User: I have two sequences. The target is a PadR family transcriptional regulator from Bacillales, possibly just one domain of it: MMKGIIDGCLLSIINEKEVYGYELAEQLEAYGFEAFSEGTIYPLLLRMQKEELVTSTLRKSTAGPKRKYYSLTKKGEEELAQFKSRWTLLEANVNRVLQKKTKGE
The starting binder is a 92-residue minibinder: PLSLKEIEELLESKKIDIFDDGQKKFLRYVLDKVKNNPKGFELVSEMLENGKDMLSLYYNDPSKRKAAYSDIVQFYYDFKYEGREIVEKYAQ

The two are predicted to dock like this:
């Protein structure tokens, strides 16, 4: 259920600054997404990279292991903009259904 | 990158006991499939070198353990996906 929504959230977080997976997991938790462990986020990042929505650079941030730092591609920026538009419409429609305000399909 | 001997020492060490038996078997599977292909071995060796560095931090530096654990989780997901692709492209 959250799959498409979390993709948009990840794109938004990555758009603010280049980050690696641990930082993404921490930020999602800070926004209140409790169900997203590292085991949930990393498959999504791999798919987004395969779909060319994000790119990664493997580098050291300090004297430690190399980490994948993610940033948006141009396609990713466009997808984020589209996600924001779709979310506005979806939120309004879902709210109408949940308030039991009847409209046809 | 790690030599084949260094990788074998890593895979036989207790440091990889953070991985379950299936994960350990997959690490060995990928190594065995590419160890005689120079290009495939180079790619796998680079991944395993980074994994070794993460394991070192996890076991030896309490201040970095939480971040190192997250790195190790991501390492296995990357290895599972990219290692299979390397095997498909370069395995003998």
């Amino acid at each position: 259920m959250m799959k498409g929504i979390i993709d948009g959230c990840l794109l938004s977080i990555i758009n603010e600054k280049e980050v690696y997976g641990y930082e993404l997991a921490e930020q999602l938790e800070a926004y209140g997404f409790e169900a997203f462990s590292e085991g949930t986020i990393y498959p999504l990042l791999l798919r987004m990279q395969k779909e060319e929505l994000v790119t990664s650079t493997l580098r050291k941030s300090t004297a430690g292991p190399k980490r994948k730092y993610y940033s948006l591609t141009k396609k990713g920026e466009e997808e984020l903009a589209q996600f924001k538009s779709r979310w506005t419409l979806l939120e309004a429609n879902v709210n109408r259904v949940l308030q039991k305000k009847t409209k046809g399909e | 990158p790690l030599s084949l001997k260094e990788i074998e020492e890593l895979l036989e060490s207790k440091k990889i006991d953070i991985f379950d038996d299936g994960q350990k078997k997959f690490l060995r599977y990928v190594l065995d499939k590419v160890k005689n292909n120079p290009k495939g071995f180079e790619l796998v060796s680079e991944m395993l070198e980074n994994g070794k560095d993460m394991l070192s931090l996890y076991y030896n530096d309490p201040s970095k353990r939480k971040a190192a654990y997250s790195d190790i989780v991501q390492f296995y997901y990357d290895f599972k996906y990219e290692g299979r692709e390397i095997v498909e492209k370069y395995a003998q």
Where does the binder sit on the target?

Reply: It uses two of its helices, the fourth and fifth. On helix 4, binder residues Asn50, Asp53, Met54 and Leu57 lie against a target loop at Pro65 and Lys66. Helix 5 does most of the work: from binder Lys66 to Glu82 it runs past target Tyr22, Glu38, Gly39, Tyr42, Pro43 and Leu46, which are on helices, and Arg67, Lys68 and Tyr70, which are on strands. So the site mixes aromatic rings, a proline-bearing loop and a cluster of positive charge. Keep in mind that the structures and the binding outcomes alike come from computation, not from measurement.

User: Then take the mutations one at a time, each against the best design so far. Start at the beginning of helix 5, with K66G. In what direction, if any, would it move binding to the target?

Reply: Downward, and by a lot, in the prediction. In the starting design, binder Lys66 lies against target Tyr22. With Gly66 the model no longer places the residue reliably at the interface. Glycine has no side chain to offer the ring and also tends to loosen a helix, which probably explains the loss. The starting design remains the incumbent.

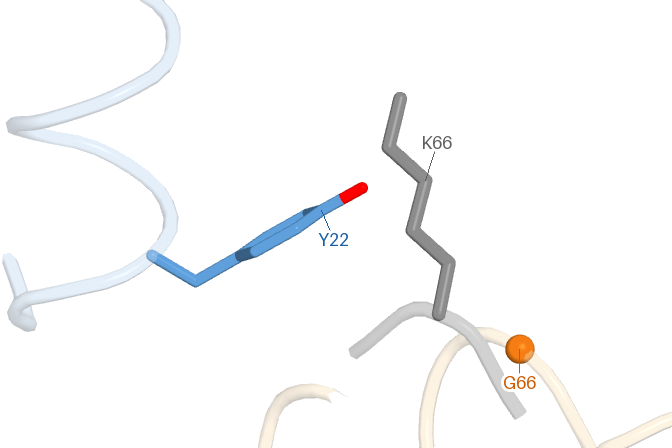
Close-up of K66G beside target Tyr22, with the old side chain in gray, the new one in orange and the target in blue. Throughout, dashed lines are the polar contacts of just the one model drawn; the text follows the consensus of the predictions, so the two can differ.

User: Now the far end of helix 5. How would binding to the target shift if the binder took on Y81D?

Reply: It would probably strengthen. Tyr81 rests on target Leu46. Asp81 keeps that contact and adds a salt bridge with target Lys50. The likely gain is the new pairing of opposite charges, which tyrosine can't make. This mutant becomes the incumbent, so Asp81 is carried forward.

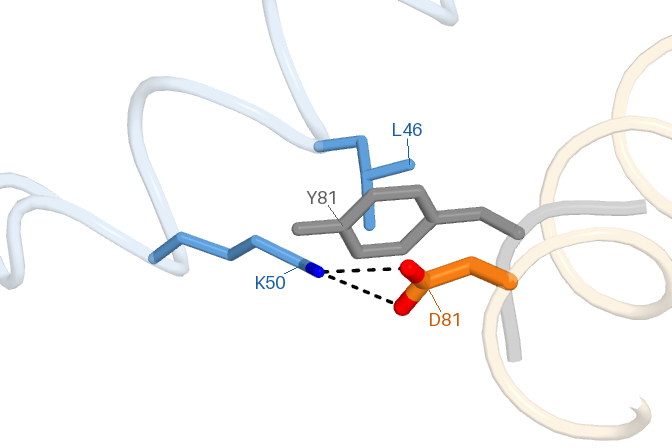
Close-up of Y81D with target Leu46 and Lys50.

User: With Asp81 in place, which direction does the affinity for the target move with A67E, near the start of helix 5?

Reply: Upward, by prediction. Ala67 touches only target Tyr22. Glu67 keeps that contact, reaches target Tyr20 as well, hydrogen-bonds to it, and forms a salt bridge with target Arg67. A longer, negatively charged side chain seems to suit a spot with two tyrosines and an arginine within reach. Glu67 joins Asp81 in the new incumbent.

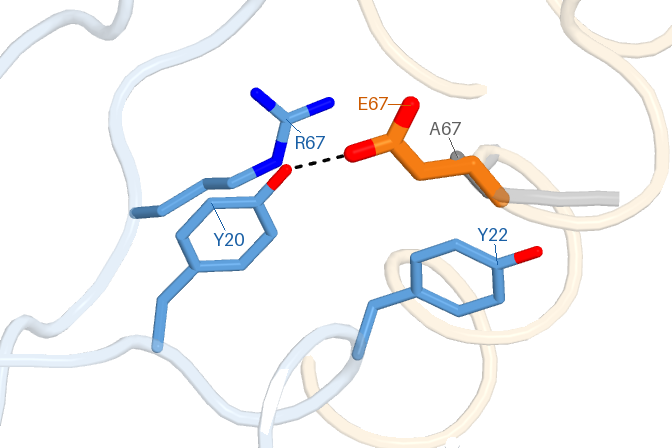
Close-up of A67E with target Tyr20, Tyr22 and Arg67.

User: Next, a loop position: N37D. What's its effect on binding to the target?

Reply: Neutral, as far as the model can tell. Neither Asn37 nor Asp37 makes a lasting contact with the target. The mutation adds a negative charge, but with no target residue close by, that charge probably has little to act on. The incumbent stays.

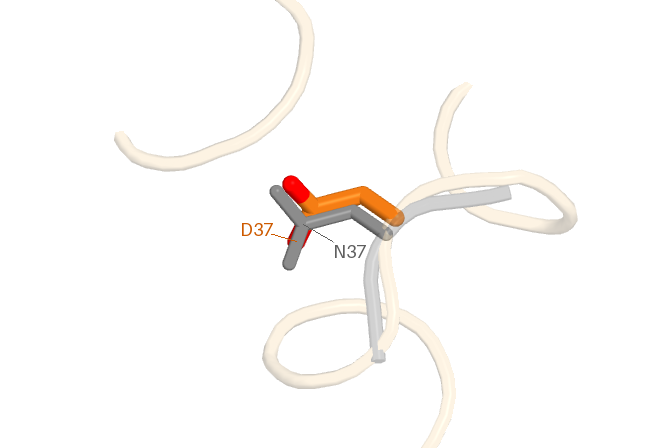
Close-up of N37D, with no target residue near enough to draw.

User: State how the R84K substitution, toward the end of helix 5, alters the interaction between the binder and the target.

Reply: It leaves the predicted interaction essentially unaltered. Arg84 has no steady contact with the target, and neither does Lys84. The swap also keeps the positive charge, so little changes in either place or chemistry. The incumbent stays.

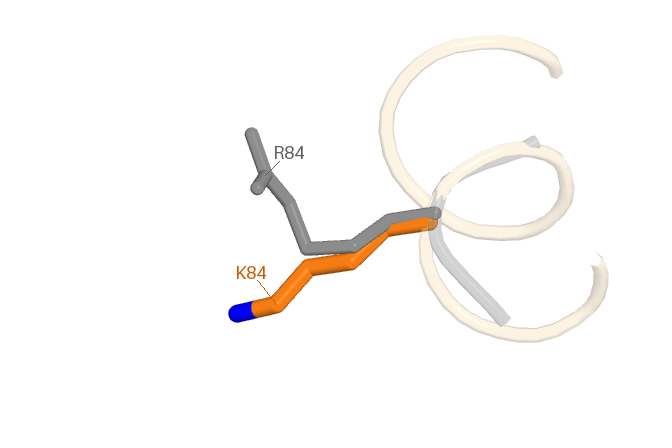
Close-up of R84K, with no target residue near enough to draw.

User: Now a triple mutant on helix 5, E67D/S70A/E82Q. Classify its effect on binding to the target as increased, decreased, or unchanged.

Reply: Decreased, and heavily, in the prediction. In the incumbent, Glu67 engages target Tyr20, Tyr22 and Arg67; Ser70 touches target Tyr22 and Glu38 and hydrogen-bonds to Tyr42; Glu82 forms a salt bridge with target Lys68. In the mutant, none of the three positions is placed with confidence. Each mutation plausibly costs something: a shorter acid, a lost hydroxyl, a lost charge. Since they come together, the blame can't be divided. The incumbent is unchanged.

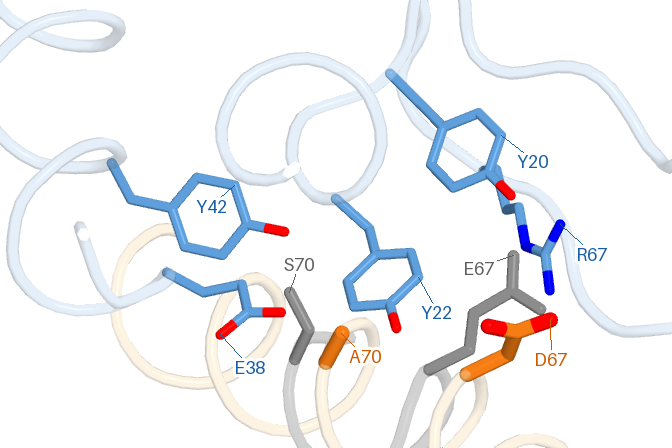
Close-up of E67D and S70A with target Tyr20, Tyr22, Glu38, Tyr42 and Arg67.

User: Position 70 on its own, then: S70K. In what direction, if any, would it move binding to the target?

Reply: Downward again, and the predicted drop is large. Lys70 still touches target Tyr22 but gives up Ser70's contact with Glu38 and its hydrogen bond to Tyr42. The disturbance spreads: binder Asp53 loses target Pro65, binder Lys66 loses Tyr22, and Glu67 loses its hydrogen bond to Tyr20. A new salt bridge between binder Glu85 and target Lys50 doesn't make up for this. A lysine near Glu38 might look attractive on charge alone, but the long side chain is probably too big for this spot. Ser70 stays.

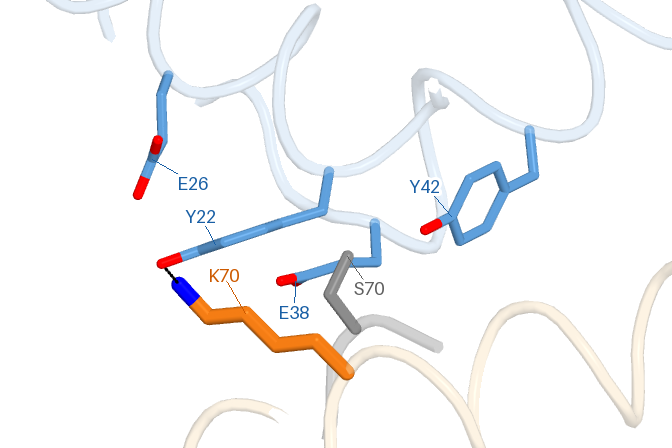
Close-up of S70K with target Tyr22, Glu26, Glu38 and Tyr42.

User: How would binding to the target shift if the binder took on S70R/V73H/E85R, all on helix 5?

Reply: It would likely weaken, and severely. Ser70 makes the contacts just described, Val73 lies against target Glu38 and Tyr42, and Glu85 only grazes target Lys50. After the mutations, the model gives none of the three a dependable position. Arg70 is another long, positively charged replacement for serine, so size may matter here too, but this mutant can't separate that from the other two changes. The incumbent holds.

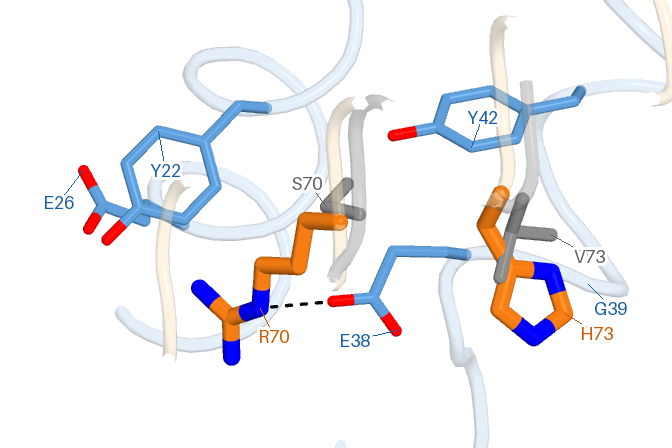
Close-up of S70R and V73H with target Tyr22, Glu26, Glu38, Gly39 and Tyr42.

User: Which direction does the affinity for the target move with K66P/Q74E/D78E, again along helix 5?

Reply: Downward, with a large predicted loss. Before the change, binder Lys66 contacts target Tyr22, Gln74 contacts Tyr42 and hydrogen-bonds to Tyr70, and Asp78 forms a salt bridge with Lys68. Afterward, no reliable placement remains for any of them. Proline inside a helix is a likely culprit, because it usually disrupts helical structure, but the other two mutations can't be cleared. The incumbent stays.

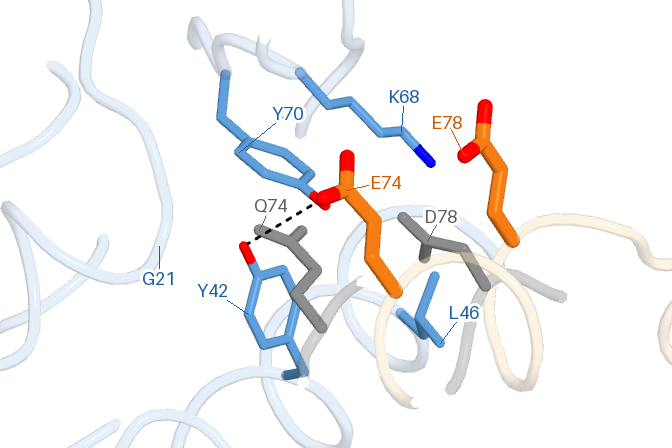
Close-up of Q74E and D78E with target Gly21, Tyr42, Leu46, Lys68 and Tyr70.

User: Over to helix 4, with N50D. What's the effect on binding to the target?

Reply: Negative, and strongly so in the prediction. Asn50 touches target Pro65 and Lys66, and its side chain hydrogen-bonds to the backbone of Lys66. Asp50 only grazes Lys66, and neighboring Asp53 loses Pro65. Aspartate is nearly the same size as asparagine, so the likely problem is trading a neutral amide for a charged acid. Having a lysine nearby doesn't rescue it. Asn50 stays.

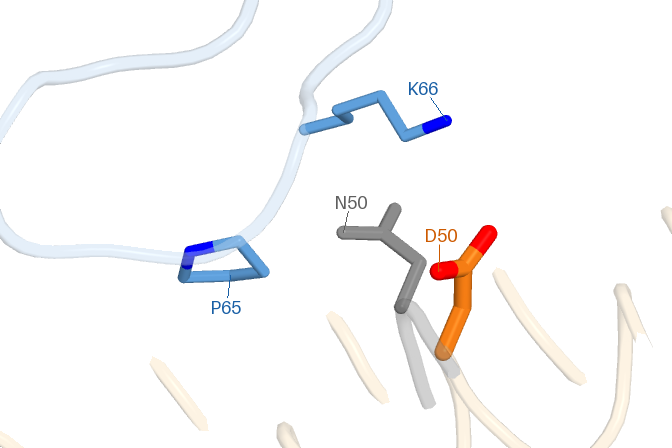
Close-up of N50D with target Pro65 and Lys66.

User: What if the amide is kept but made longer? State how the N50Q substitution alters the interaction between the binder and the target.

Reply: The interaction is greatly diminished, according to the model. Gln50 makes only marginal contact with target Leu58, Pro65 and Lys66, the hydrogen bond to the Lys66 backbone is gone, and Asp53 again loses Pro65. Here the amide survives and the length changes, so the position probably needs both the amide and asparagine's reach. The incumbent is unchanged.

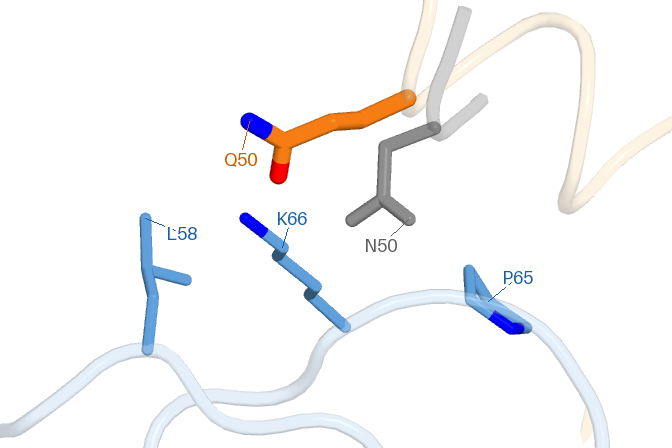
Close-up of N50Q with target Leu58, Pro65 and Lys66.

User: Now P1M/A68S/Y77V, which changes the first residue and two helix 5 positions. Classify its effect on binding to the target as increased, decreased, or unchanged.

Reply: Increased, by prediction. The contacts don't explain why. Positions 1 and 68 have no steady target contact before or after. Tyr77 touches target Gly39, Tyr42 and Pro43, while Val77 keeps only Tyr42 and Pro43, and Asp78 loses some contact with Lys68. What the model does show is that a smaller nonpolar residue is tolerated at 77. None of the three mutations can be credited alone, but all three carry forward in the new incumbent.

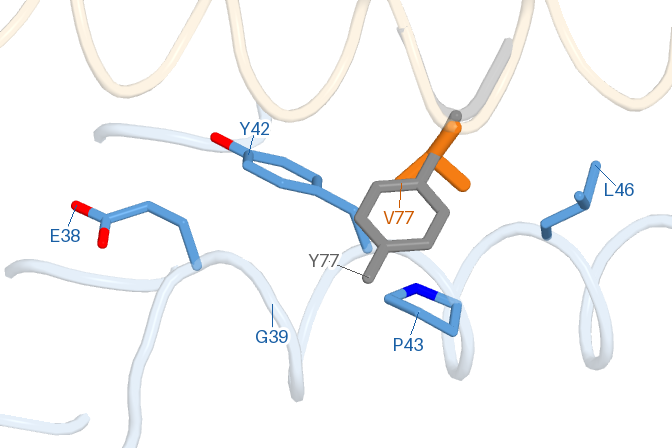
Close-up of Y77V with target Glu38, Gly39, Tyr42, Pro43 and Leu46.

User: From that incumbent, try M54L/E67K/Q74E. In what direction, if any, would it move binding to the target?

Reply: Downward, with another large predicted loss. Leu54 keeps Met54's contact with target Pro65. Glu74 keeps Tyr42 and the hydrogen bond to Tyr70, and even adds contact with Lys68. Lys67 still reaches Tyr20 and Tyr22 but loses the salt bridge with target Arg67. Elsewhere, Asn50 loses Pro65 and Glu82 loses its salt bridge with Lys68. Putting lysine opposite arginine, like charge against like, is the most suspect change, though the three aren't tested separately. The incumbent stays.

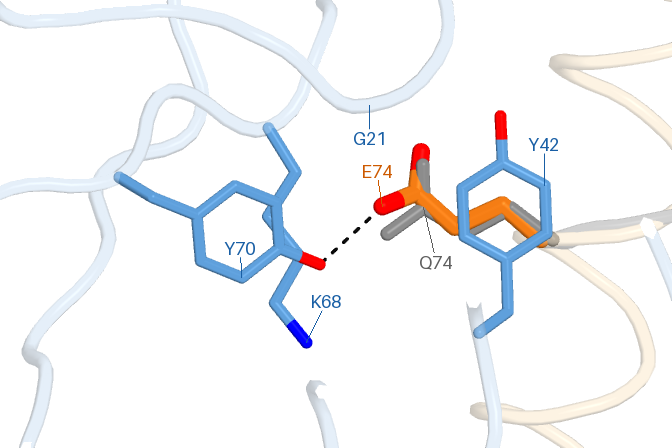
Close-up of Q74E with target Gly21, Tyr42, Lys68 and Tyr70.

User: How would binding to the target shift if the binder took on Y69A, also on helix 5?

Reply: It would probably not shift. Tyr69 touches target Glu38, and Ala69 has no steady contact at all, yet the predicted outcome is about the same. That suggests the tyrosine's contact contributes little, perhaps because an aromatic ring gains little from an acid. The incumbent keeps Tyr69.

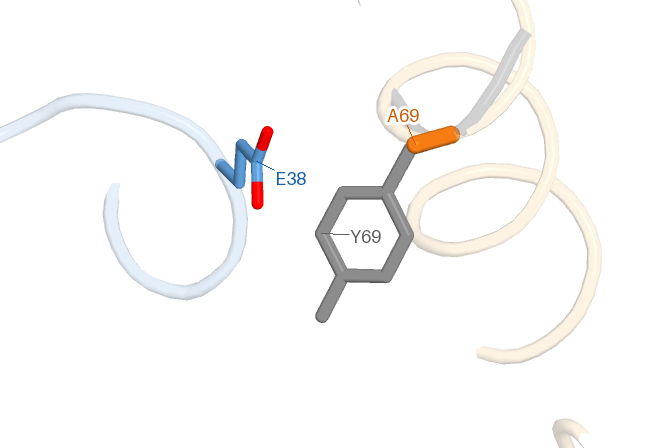
Close-up of Y69A with target Glu38.

User: Which direction does the affinity for the target move with L57M/K66M/V73F, spanning both helices?

Reply: Downward, in the prediction, though less drastically than the heaviest losses. Some contacts actually grow: Met57 keeps target Pro65 and adds Gly64, and Phe73 keeps Glu38 and Tyr42 and adds Gly39. But Met66 only grazes Tyr22, where Lys66 made firm contact, and Asn50 loses Pro65. The weakened contact at 66 may matter, but the mutations aren't separated. More contact at one position clearly doesn't guarantee a better design. The incumbent stays.

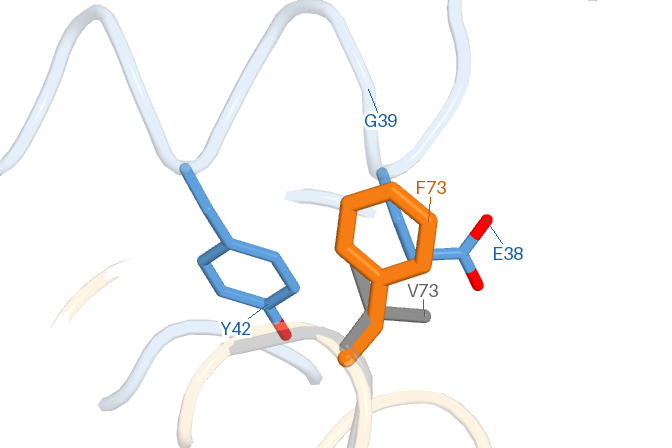
Close-up of V73F with target Glu38, Gly39 and Tyr42.

User: Back to position 77, with V77E. What's the effect on binding to the target?

Reply: Negative, by prediction. Glu77 touches the same target residues as Val77, Tyr42 and Pro43, and Asp78 even regains contact with Lys68, while Asn50 loses Pro65. With its own contacts nearly the same, the likely cost is placing a charge against a largely nonpolar patch. Val77 stays.

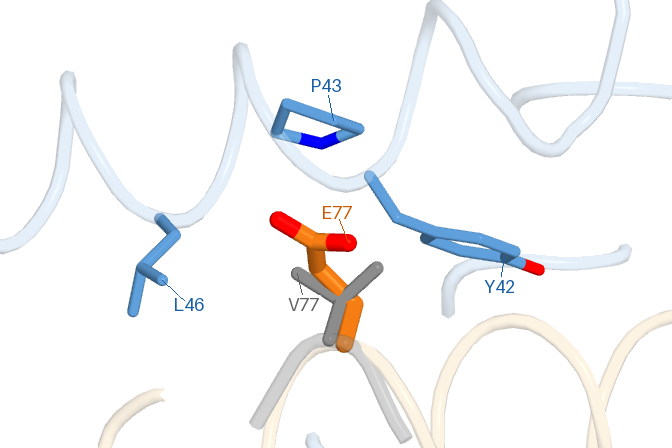
Close-up of V77E with target Tyr42, Pro43 and Leu46.

User: And on helix 4, state how the M54N substitution alters the interaction between the binder and the target.

Reply: The interaction is diminished, in the model's estimate. Asn54 still touches target Pro65, and Glu67 gains contact with target Arg67, but Asn50 loses Pro65 and Asp71 loses some of its contact with Arg67. A polar side chain is probably a poorer match for proline than methionine is. Met54 stays.

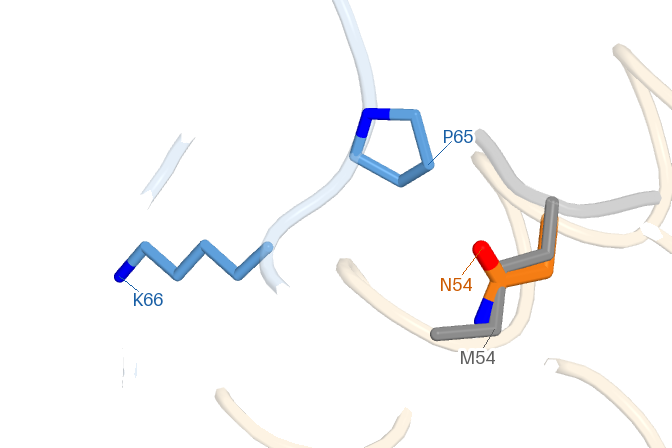
Close-up of M54N with target Pro65 and Lys66.

User: So which design comes out on top, and what does it look like?

Reply: The best is the incumbent carrying Y81D, A67E and P1M/A68S/Y77V: MLSLKEIEELLESKKIDIFDDGQKKFLRYVLDKVKNNPKGFELVSEMLENGKDMLSLYYNDPSKRKESYSDIVQFYVDFKDEGREIVEKYAQ
It is predicted to bind far better than the starting design, and its modelled interface is confident. Whether it binds in reality is unknown.

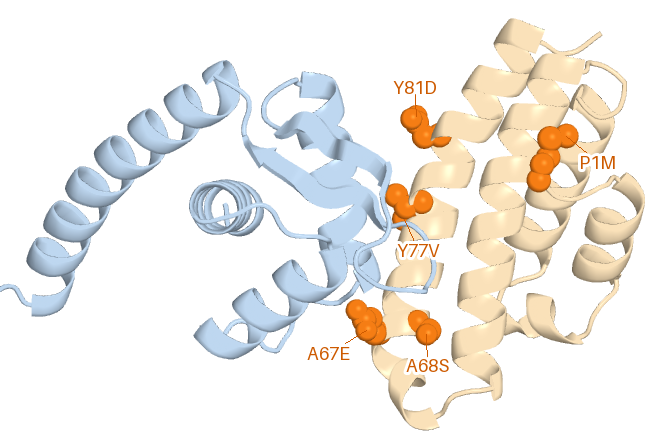
The whole final complex, with the target in pale blue, the binder in pale orange and the side chains that differ from the start as orange spheres.

User: What does this target want from a binder, then?

Reply: The predictions favor matching each part of the site with its own chemistry.

Against the loop at target Pro65 and Lys66, they favor asparagine at binder position 50. Both the acid and the longer amide fare much worse there alone. Beside it, Met54 suits Pro65 better than a polar asparagine does. Leucine keeps the contact at 54, but it is only tried alongside other mutations.

Near target Tyr20, Tyr22 and Arg67, they favor glutamate at 67, which improves on alanine by itself. Aspartate and lysine appear there only in losing combinations, so the case against them is less certain. Lysine at 66 is worth keeping: glycine alone is very costly, and proline and methionine both appear in mutants that lose ground.

Where helix 5 passes Tyr22, Glu38 and Tyr42, position 70 wants a small hydroxyl side chain. Lysine alone is strongly unfavorable, while alanine and arginine fail only in company. At 77, facing Tyr42 and Pro43, a nonpolar valine is favored over glutamate, though its advantage over tyrosine isn't isolated.

Toward target Lys50 and Lys68, acids fit. Asp81 gains on its own, and Asp78 and Glu82 form salt bridges in the final model, though neither is tested alone.

Avoid long side chains at 70, charge at 77, helix breakers at 66, and positive charge facing target Arg67, the last being an inference from a combined mutant. Don't expect much from positions 37 and 84, which lack target contact, or from Tyr69, whose contact seems dispensable. And don't judge by contact alone: some mutants keep or gain contacts and are still predicted to bind less well.